# Editing a nanobody against a brachyury-like protein

The starting design is a 112-residue nanobody (VHH) modelled against a brachyury-like protein from Centruroides, possibly a single domain of it.

Target: MNSENNSIENNLVDSELWKTFHFQNNKMILTKAGRRMFPVVRLRIKCLDPNSMYNVALVFVSIDKHKWRYMNGFWFTSGPAEPQPSQDDQMTYIHPESPNFGSHLMSKDISFSKVKLTDKCNKTNGIVLNSLHKYKTKIVIEEVRPGCANRAVATIDFSITTFYAVTAYQSAVTA

Starting nanobody: EVQLVESGGGLVQAGGSLRLSCVASGIEDPEEIQAWYRQPPGNERDWVATIEDDQLVYADSVKGRFTVSRDNAKNTLYLQMNSLEPEDTATYYCWDFDNDIWGQGTLVTVSS

Modelled complex:
Amino acid sequence: MNSENNSIENNLVDSELWKTFHFQNNKMILTKAGRRMFPVVRLRIKCLDPNSMYNVALVFVSIDKHKWRYMNGFWFTSGPAEPQPSQDDQMTYIHPESPNFGSHLMSKDISFSKVKLTDKCNKTNGIVLNSLHKYKTKIVIEEVRPGCANRAVATIDFSITTFYAVTAYQSAVTA
Amino acid sequence: EVQLVESGGGLVQAGGSLRLSCVASGIEDPEEIQAWYRQPPGNERDWVATIEDDQLVYADSVKGRFTVSRDNAKNTLYLQMNSLEPEDTATYYCWDFDNDIWGQGTLVTVSS
Repeated sequence: MNSENNSIENNLVDSELWKTFHFQNNKMILTKAGRRMFPVVRLRIKCLDPNSMYNVALVFVSIDKHKWRYMNGFWFTSGPAEPQPSQDDQMTYIHPESPNFGSHLMSKDISFSKVKLTDKCNKTNGIVLNSLHKYKTKIVIEEVRPGCANRAVATIDFSITTFYAVTAYQSAVTA
Repeated sequence: EVQLVESGGGLVQAGGSLRLSCVASGIEDPEEIQAWYRQPPGNERDWVATIEDDQLVYADSVKGRFTVSRDNAKNTLYLQMNSLEPEDTATYYCWDFDNDIWGQGTLVTVSS
């Protein structure tokens, strides 16, 4: 990621909001139907070729090999992680405006406001996560070339997007 | 249709106080996430504070000076701003998470 690395690191919109939630042990709610994220991953992209085509994707990454529990105001490990419920490509949410020209993608903030998180494998458009497990997000930008496999041009890892995945019930008892 | 209308902005001297209101129509969920943002002149919109149910979270720059509250009977979100500084000069917007909708904004000018 030679030519774009420094400008990409400045791309997370609302970073103070994310940092505030991060230091309070951020949680994301999973529902059967899928629940949107708050905070929302919002991205400001720079330094793309305006005339090239790109996909922009949000990728969910399991942080550790542990299952967690919440007791007396604190999170503790409670055992080995459950197997990840979906394949790596199902841990990826391609932004609905993808593919698109670099000029378009750079003209506004790219918001992942519509990604939904679920604990049920019966949804094809939701990201399936294990409750009581820790995740973070990263952004992958790929160039789309006619007749060629997509080429990764940027990967942006957001450590402040770490969160515990919880059900609505677990969210209430961990409040 | 969900609609948000901010009011209460104006000119105030540094050290003063101001209370902003955001009246919502069409919102029925009392546990809905709502937030205040502000956009200083010539700058990008910045997060100020969030309310989810009874939980309040504030940006460091306003902690201890600003207070968010919500009156669900009136569908109104409030921002009480005390000890105002010239750096607080901005257009203030309310935002509703579930509908991803913004109000029109209300201008706050803090004179030195």

Numbering runs sequentially along each chain, not by an antibody scheme. All structures and binding effects here are computed predictions and may be mistaken.

The nanobody gathers I33 (CDR1), T50 (CDR2), and W95 and F97 (CDR3) around the target's loop residue F38, while the backbone of F97 and D98 hydrogen-bonds to target R36. Framework W47 and CDR2's V57 lie against the helix bearing target T20, and framework E44 forms a salt bridge with target R44. Each candidate is compared with the baseline, the best design so far.

## E31I and I33L

In CDR1, E31 has no steady contact, while I33 packs against target F38. The candidate is a better predicted binder and becomes the baseline. L33 still meets F38, I31 makes no steady contact, and binder D100 gains a salt bridge with target K114. Leucine may fit the ring better, but the two edits cannot be separated.

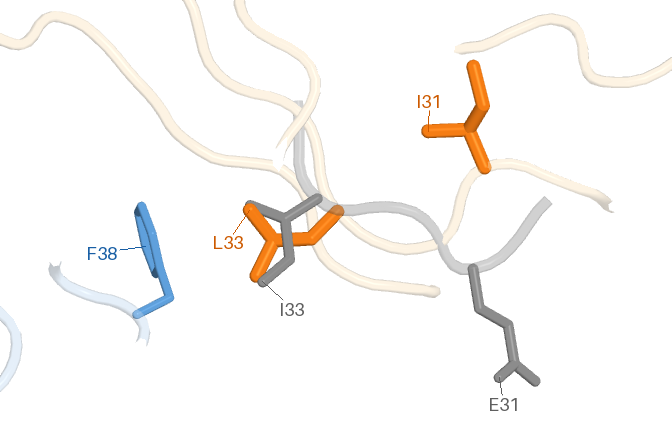
I33L and E31I near target F38, with old side chains gray, new ones orange and target residues blue. Here and below, any dashes link polar atoms that lie close in one sampled model; the text goes by what most predictions agree on, which may be fewer bonds.

## T50V and F97Y

T50 touches target F38, and F97 lies along target R36, M37 and F38. The modelled interface deteriorates sharply. Both positions keep their contacts, and Y97 adds a hydrogen bond to R36's backbone. Binder D46 now approaches the like-charged target D14, and binder E44 stops packing on target R44, but these shifts hardly explain so large a loss.

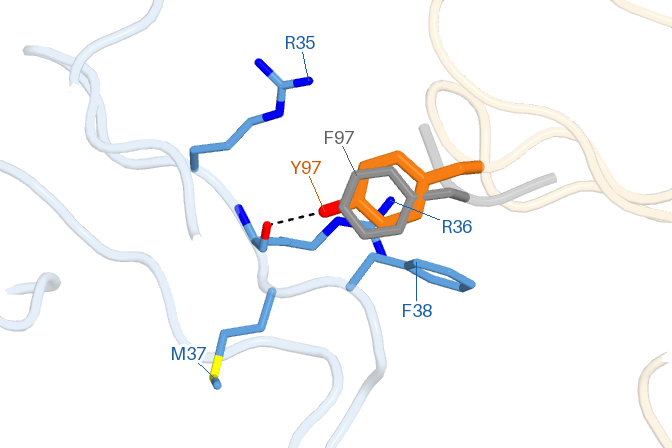
F97Y beside target R35, R36, M37 and F38.

## E28I, F97N and N99R

E28 in CDR1 has no steady contact, F97 covers target R36 through F38, and N99 in CDR3 grazes R36. Together the edits are predicted to be beneficial, and all are carried forward. N97 hydrogen-bonds to the backbone of target M37 while still touching F38; I28 and R99 contribute little contact. Binder E32, A35 and W47 gain packing on target R35, F38 and F21, respectively. A smaller, polar residue at 97 may let the surfaces settle together, though this candidate does not isolate it.

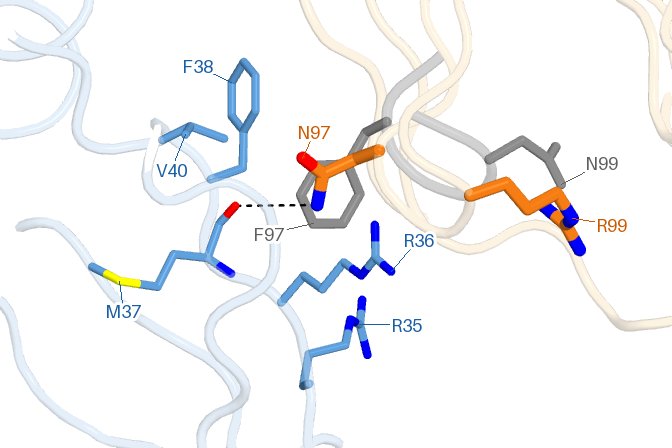
F97N and N99R near target R35 through F38 and V40.

## D98T and D100K

In CDR3, D98 brushes target R35 and R36, while D100 hydrogen-bonds to target S113 and pairs with K114. This candidate is predicted to bind much more weakly, and it adopts a different pose. T98 has no steady contact, and K100 lies by target V144, P146 and G147. Trading two negative charges for a positive one probably suits the original, basic patch poorly.

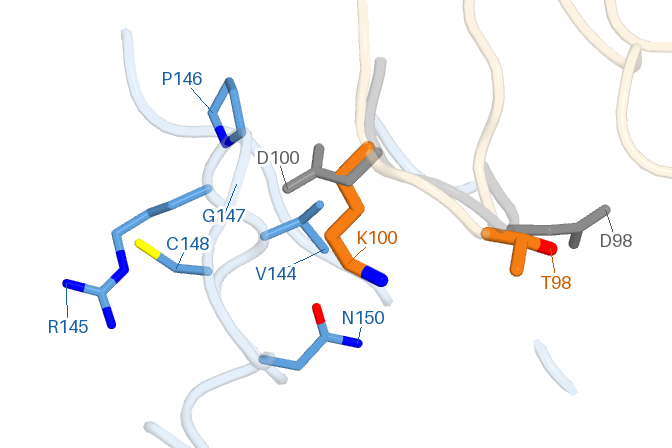
D100K and D98T near target V144 through C148, with the old binder laid onto the new pose.

## D100S

D100, the partner of target S113 and K114, now changes alone. The modelled interface improves, making this the baseline. S100 gives up the salt bridge but hydrogen-bonds to target R36 and the backbone of S113, and packs on K114. Binder W95 also reaches S113, and R99 gains a backbone hydrogen bond to R36. The small hydroxyl side chain seems to link the two target loops better than the carboxylate does.

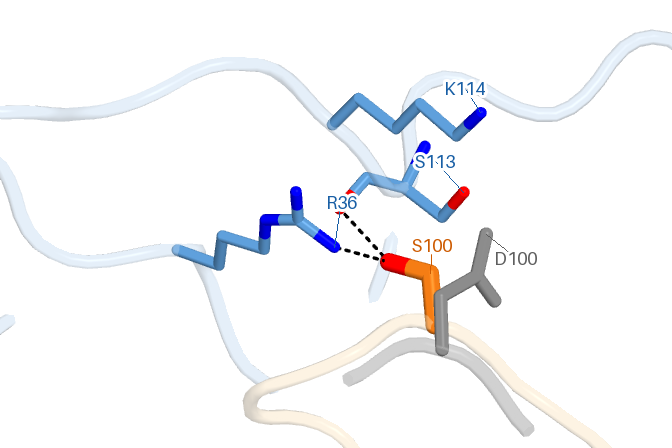
D100S among target R36, S113 and K114.

## E32S, W95Y and D98Y

E32 in CDR1 forms a salt bridge with target R35, W95 packs on target F38 and S113, and D98 skims R35 and R36. The result is a poorer predicted binder. Y98 gains contacts with both arginines, but S32 has no steady partner, Y95 misses S113, and binder E52 also loses its salt bridge to R35. Lost charge pairing and a smaller ring may outweigh the gains.

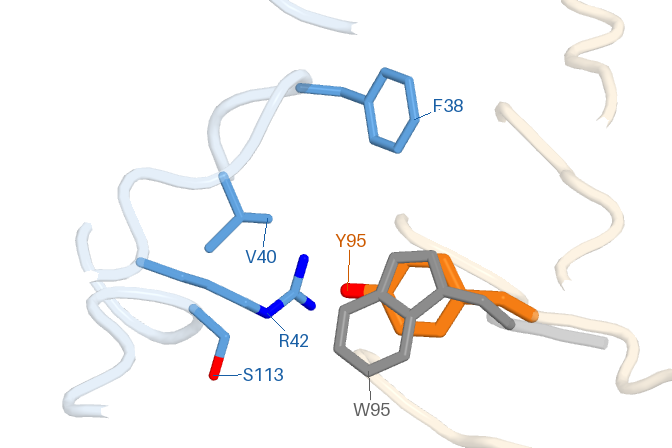
W95Y beside target F38, V40, R42 and S113.

## E32L and A35V

E32 pairs with target R35, and A35, also in CDR1, touches target F38. The edits are predicted to be deleterious. L32 only grazes R35 and cannot match its charge. V35 still meets F38, but binder W95 loses that contact, perhaps because valine crowds it. Either edit could be responsible.

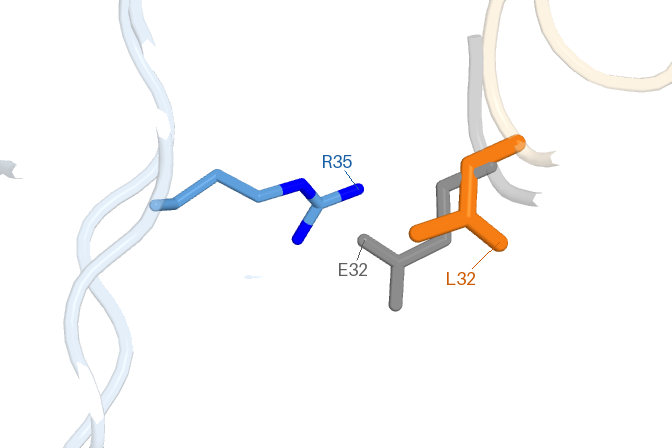
E32L beside target R35.

## N97V and S100Q

N97 hydrogen-bonds to target M37's backbone, and S100 links target R36 and S113. The candidate is far inferior by the score. It has no reliable pose, so new contacts cannot be read. Valine has no hydrogen-bonding side chain, and glutamine may be too long for serine's place.

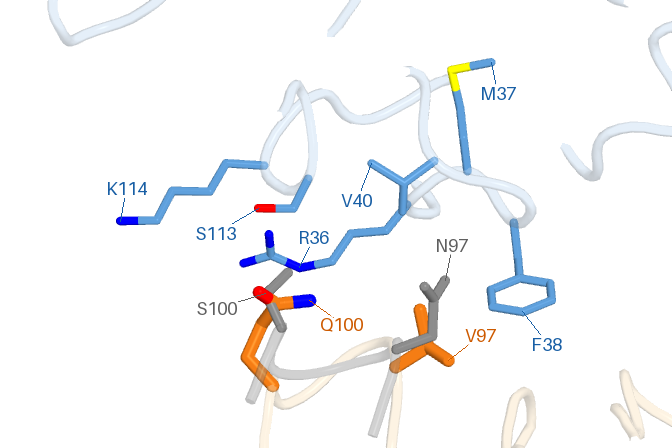
N97V and S100Q with target R36 through F38, V40, S113 and K114.

## N97T

Here the only edit is at N97, which bonds to target M37 and rests on F38. Predicted binding is much weaker. T97 packs on target R36 and loses both earlier contacts. Polarity alone appears insufficient: the short, branched threonine probably cannot reach the backbone as asparagine's amide does.

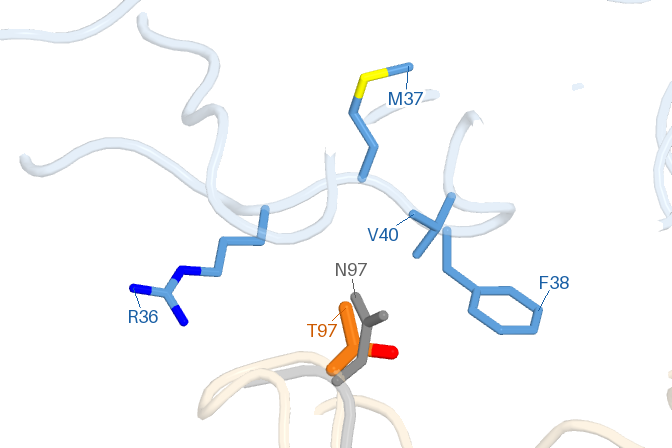
N97T beside target R36, M37, F38 and V40.

## Y58F and D98Y

Y58 in CDR2 lightly touches target T20, as D98 does target R35 and R36. The modelled interface deteriorates. Both replacements remain marginal contacts, yet binder E32 stops packing on R35 and E52 loses its salt bridge there. That bridge also disappears in the earlier D98Y candidate, suggesting that tyrosine disturbs the arginine's surroundings.

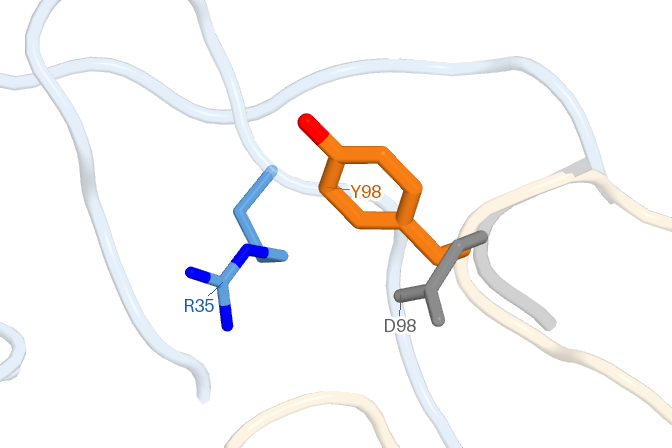
D98Y near target R35.

## V57F and S100D

V57 packs on target F21 in the helix, while S100 contacts target R36, S113 and K114. This is a much poorer predicted binder. F57 keeps the F21 contact, but D100 engages only S113, and binder R99 loses its bond to R36. Undoing the serine edit probably accounts for some of the loss, and the bulkier F57 may add to it.

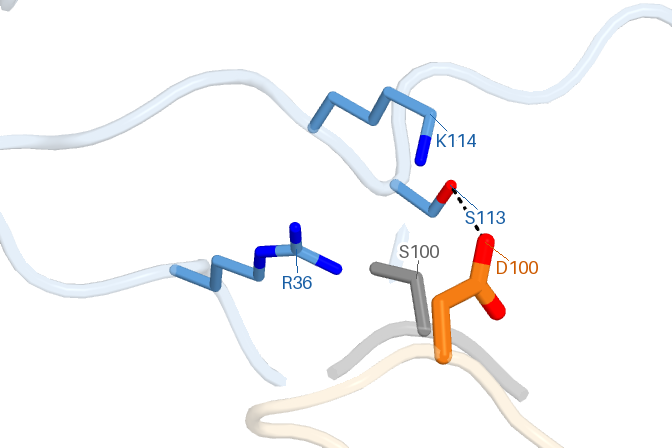
S100D among target R36, S113 and K114.

## V57F and S100Y

The same two positions, facing target F21 and the R36 and S113 loops, now both become aromatic. The pair is predicted to be strongly deleterious. F57 additionally reaches target Q24, and Y100 hydrogen-bonds to target S111 and S113, but binder W95 loses its packing on F38 and S113. The added bulk may lift CDR3 away, though neither edit is tested alone.

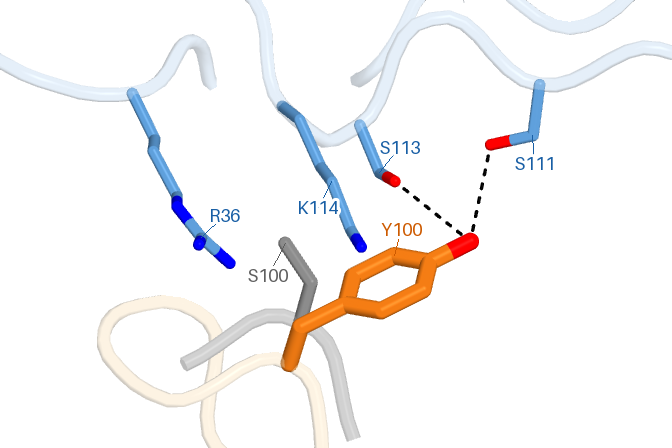
S100Y among target R36, S111, S113 and K114.

## E32G, E52R and S100D

E32 and CDR2's E52 both form salt bridges with target R35, and S100 links target R36 and S113. The modelled interface deteriorates greatly. G32 scarcely meets R35, R52 turns to target K27 and I29, and D100 pairs with R36. Binder D29 picks up R35, but A35 and N97 lose contact with target F38. The new salt bridges apparently cannot compensate for the disrupted arrangement.

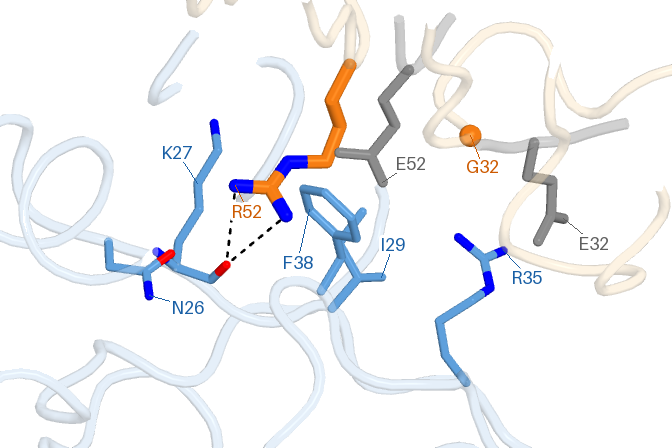
E52R and E32G near target K27, I29, R35 and F38.

## W95G and D98T

W95 spans target F38 and S113, while D98 sits at the edge of target R35 and R36. The candidate is predicted to bind far more weakly, and no dependable pose emerges. Removing the large indole plausibly leaves a cavity, although D98T may contribute.

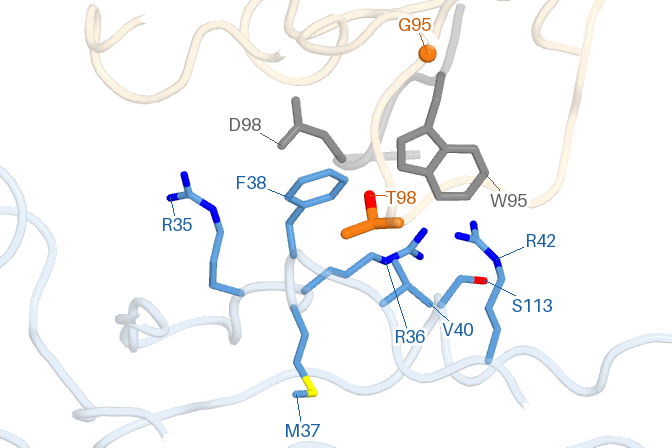
D98T and W95G laid onto the earlier pose, near target R35 through F38 and S113.

## T50G and S100N

T50 rests against target F38, and S100 hydrogen-bonds to target R36 and S113. By the score, the candidate is greatly inferior. Its pose is too uncertain to assign contacts. Glycine would remove packing beside F38, and asparagine may not reproduce serine's bonds.

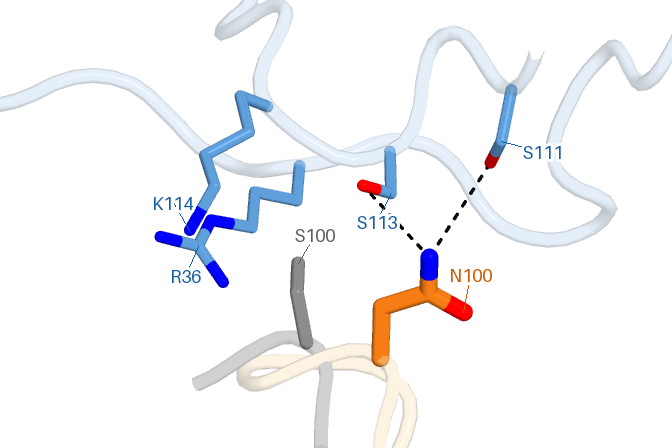
S100N with target R36, S111, S113 and K114.

## The final design

The best design is the one completed by D100S, carrying E28I, E31I, I33L, F97N, N99R and D100S. It is a far better predicted binder than the start, with a confidently modelled interface.

Final nanobody: EVQLVESGGGLVQAGGSLRLSCVASGIIDPIELQAWYRQPPGNERDWVATIEDDQLVYADSVKGRFTVSRDNAKNTLYLQMNSLEPEDTATYYCWDNDRSIWGQGTLVTVSS

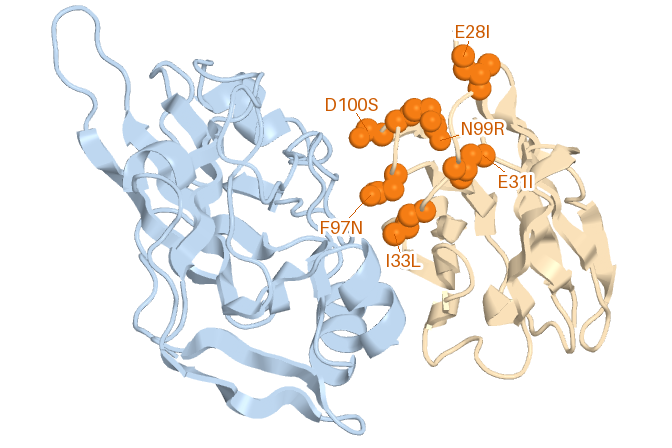
The final complex, with the target pale blue, the binder pale orange and side chains that differ from the start as orange spheres.

## What this target wants

The predictions favor enclosing target F38 with binder L33, A35, T50, W95 and N97, a mix of small side chains, leucine and one large ring. The best-supported choices, each tested by a single edit, are asparagine over threonine at 97, where it reaches target M37's backbone, and serine over aspartate at 100, between target R36 and S113. Acidic E32 and E52 suit target R35, and binder E44 pairs with target R44. W47 and V57 supply hydrophobic packing against the helix around target F21.

The predictions disfavor branched residues at 97, larger residues at 57 or 100, shrinking W95, replacing D98 and removing the acids around target R35. Most of these warnings come from combined edits, so the blame is uncertain. New hydrogen bonds or salt bridges do not guarantee better predicted binding, especially when packing around target F38 is lost.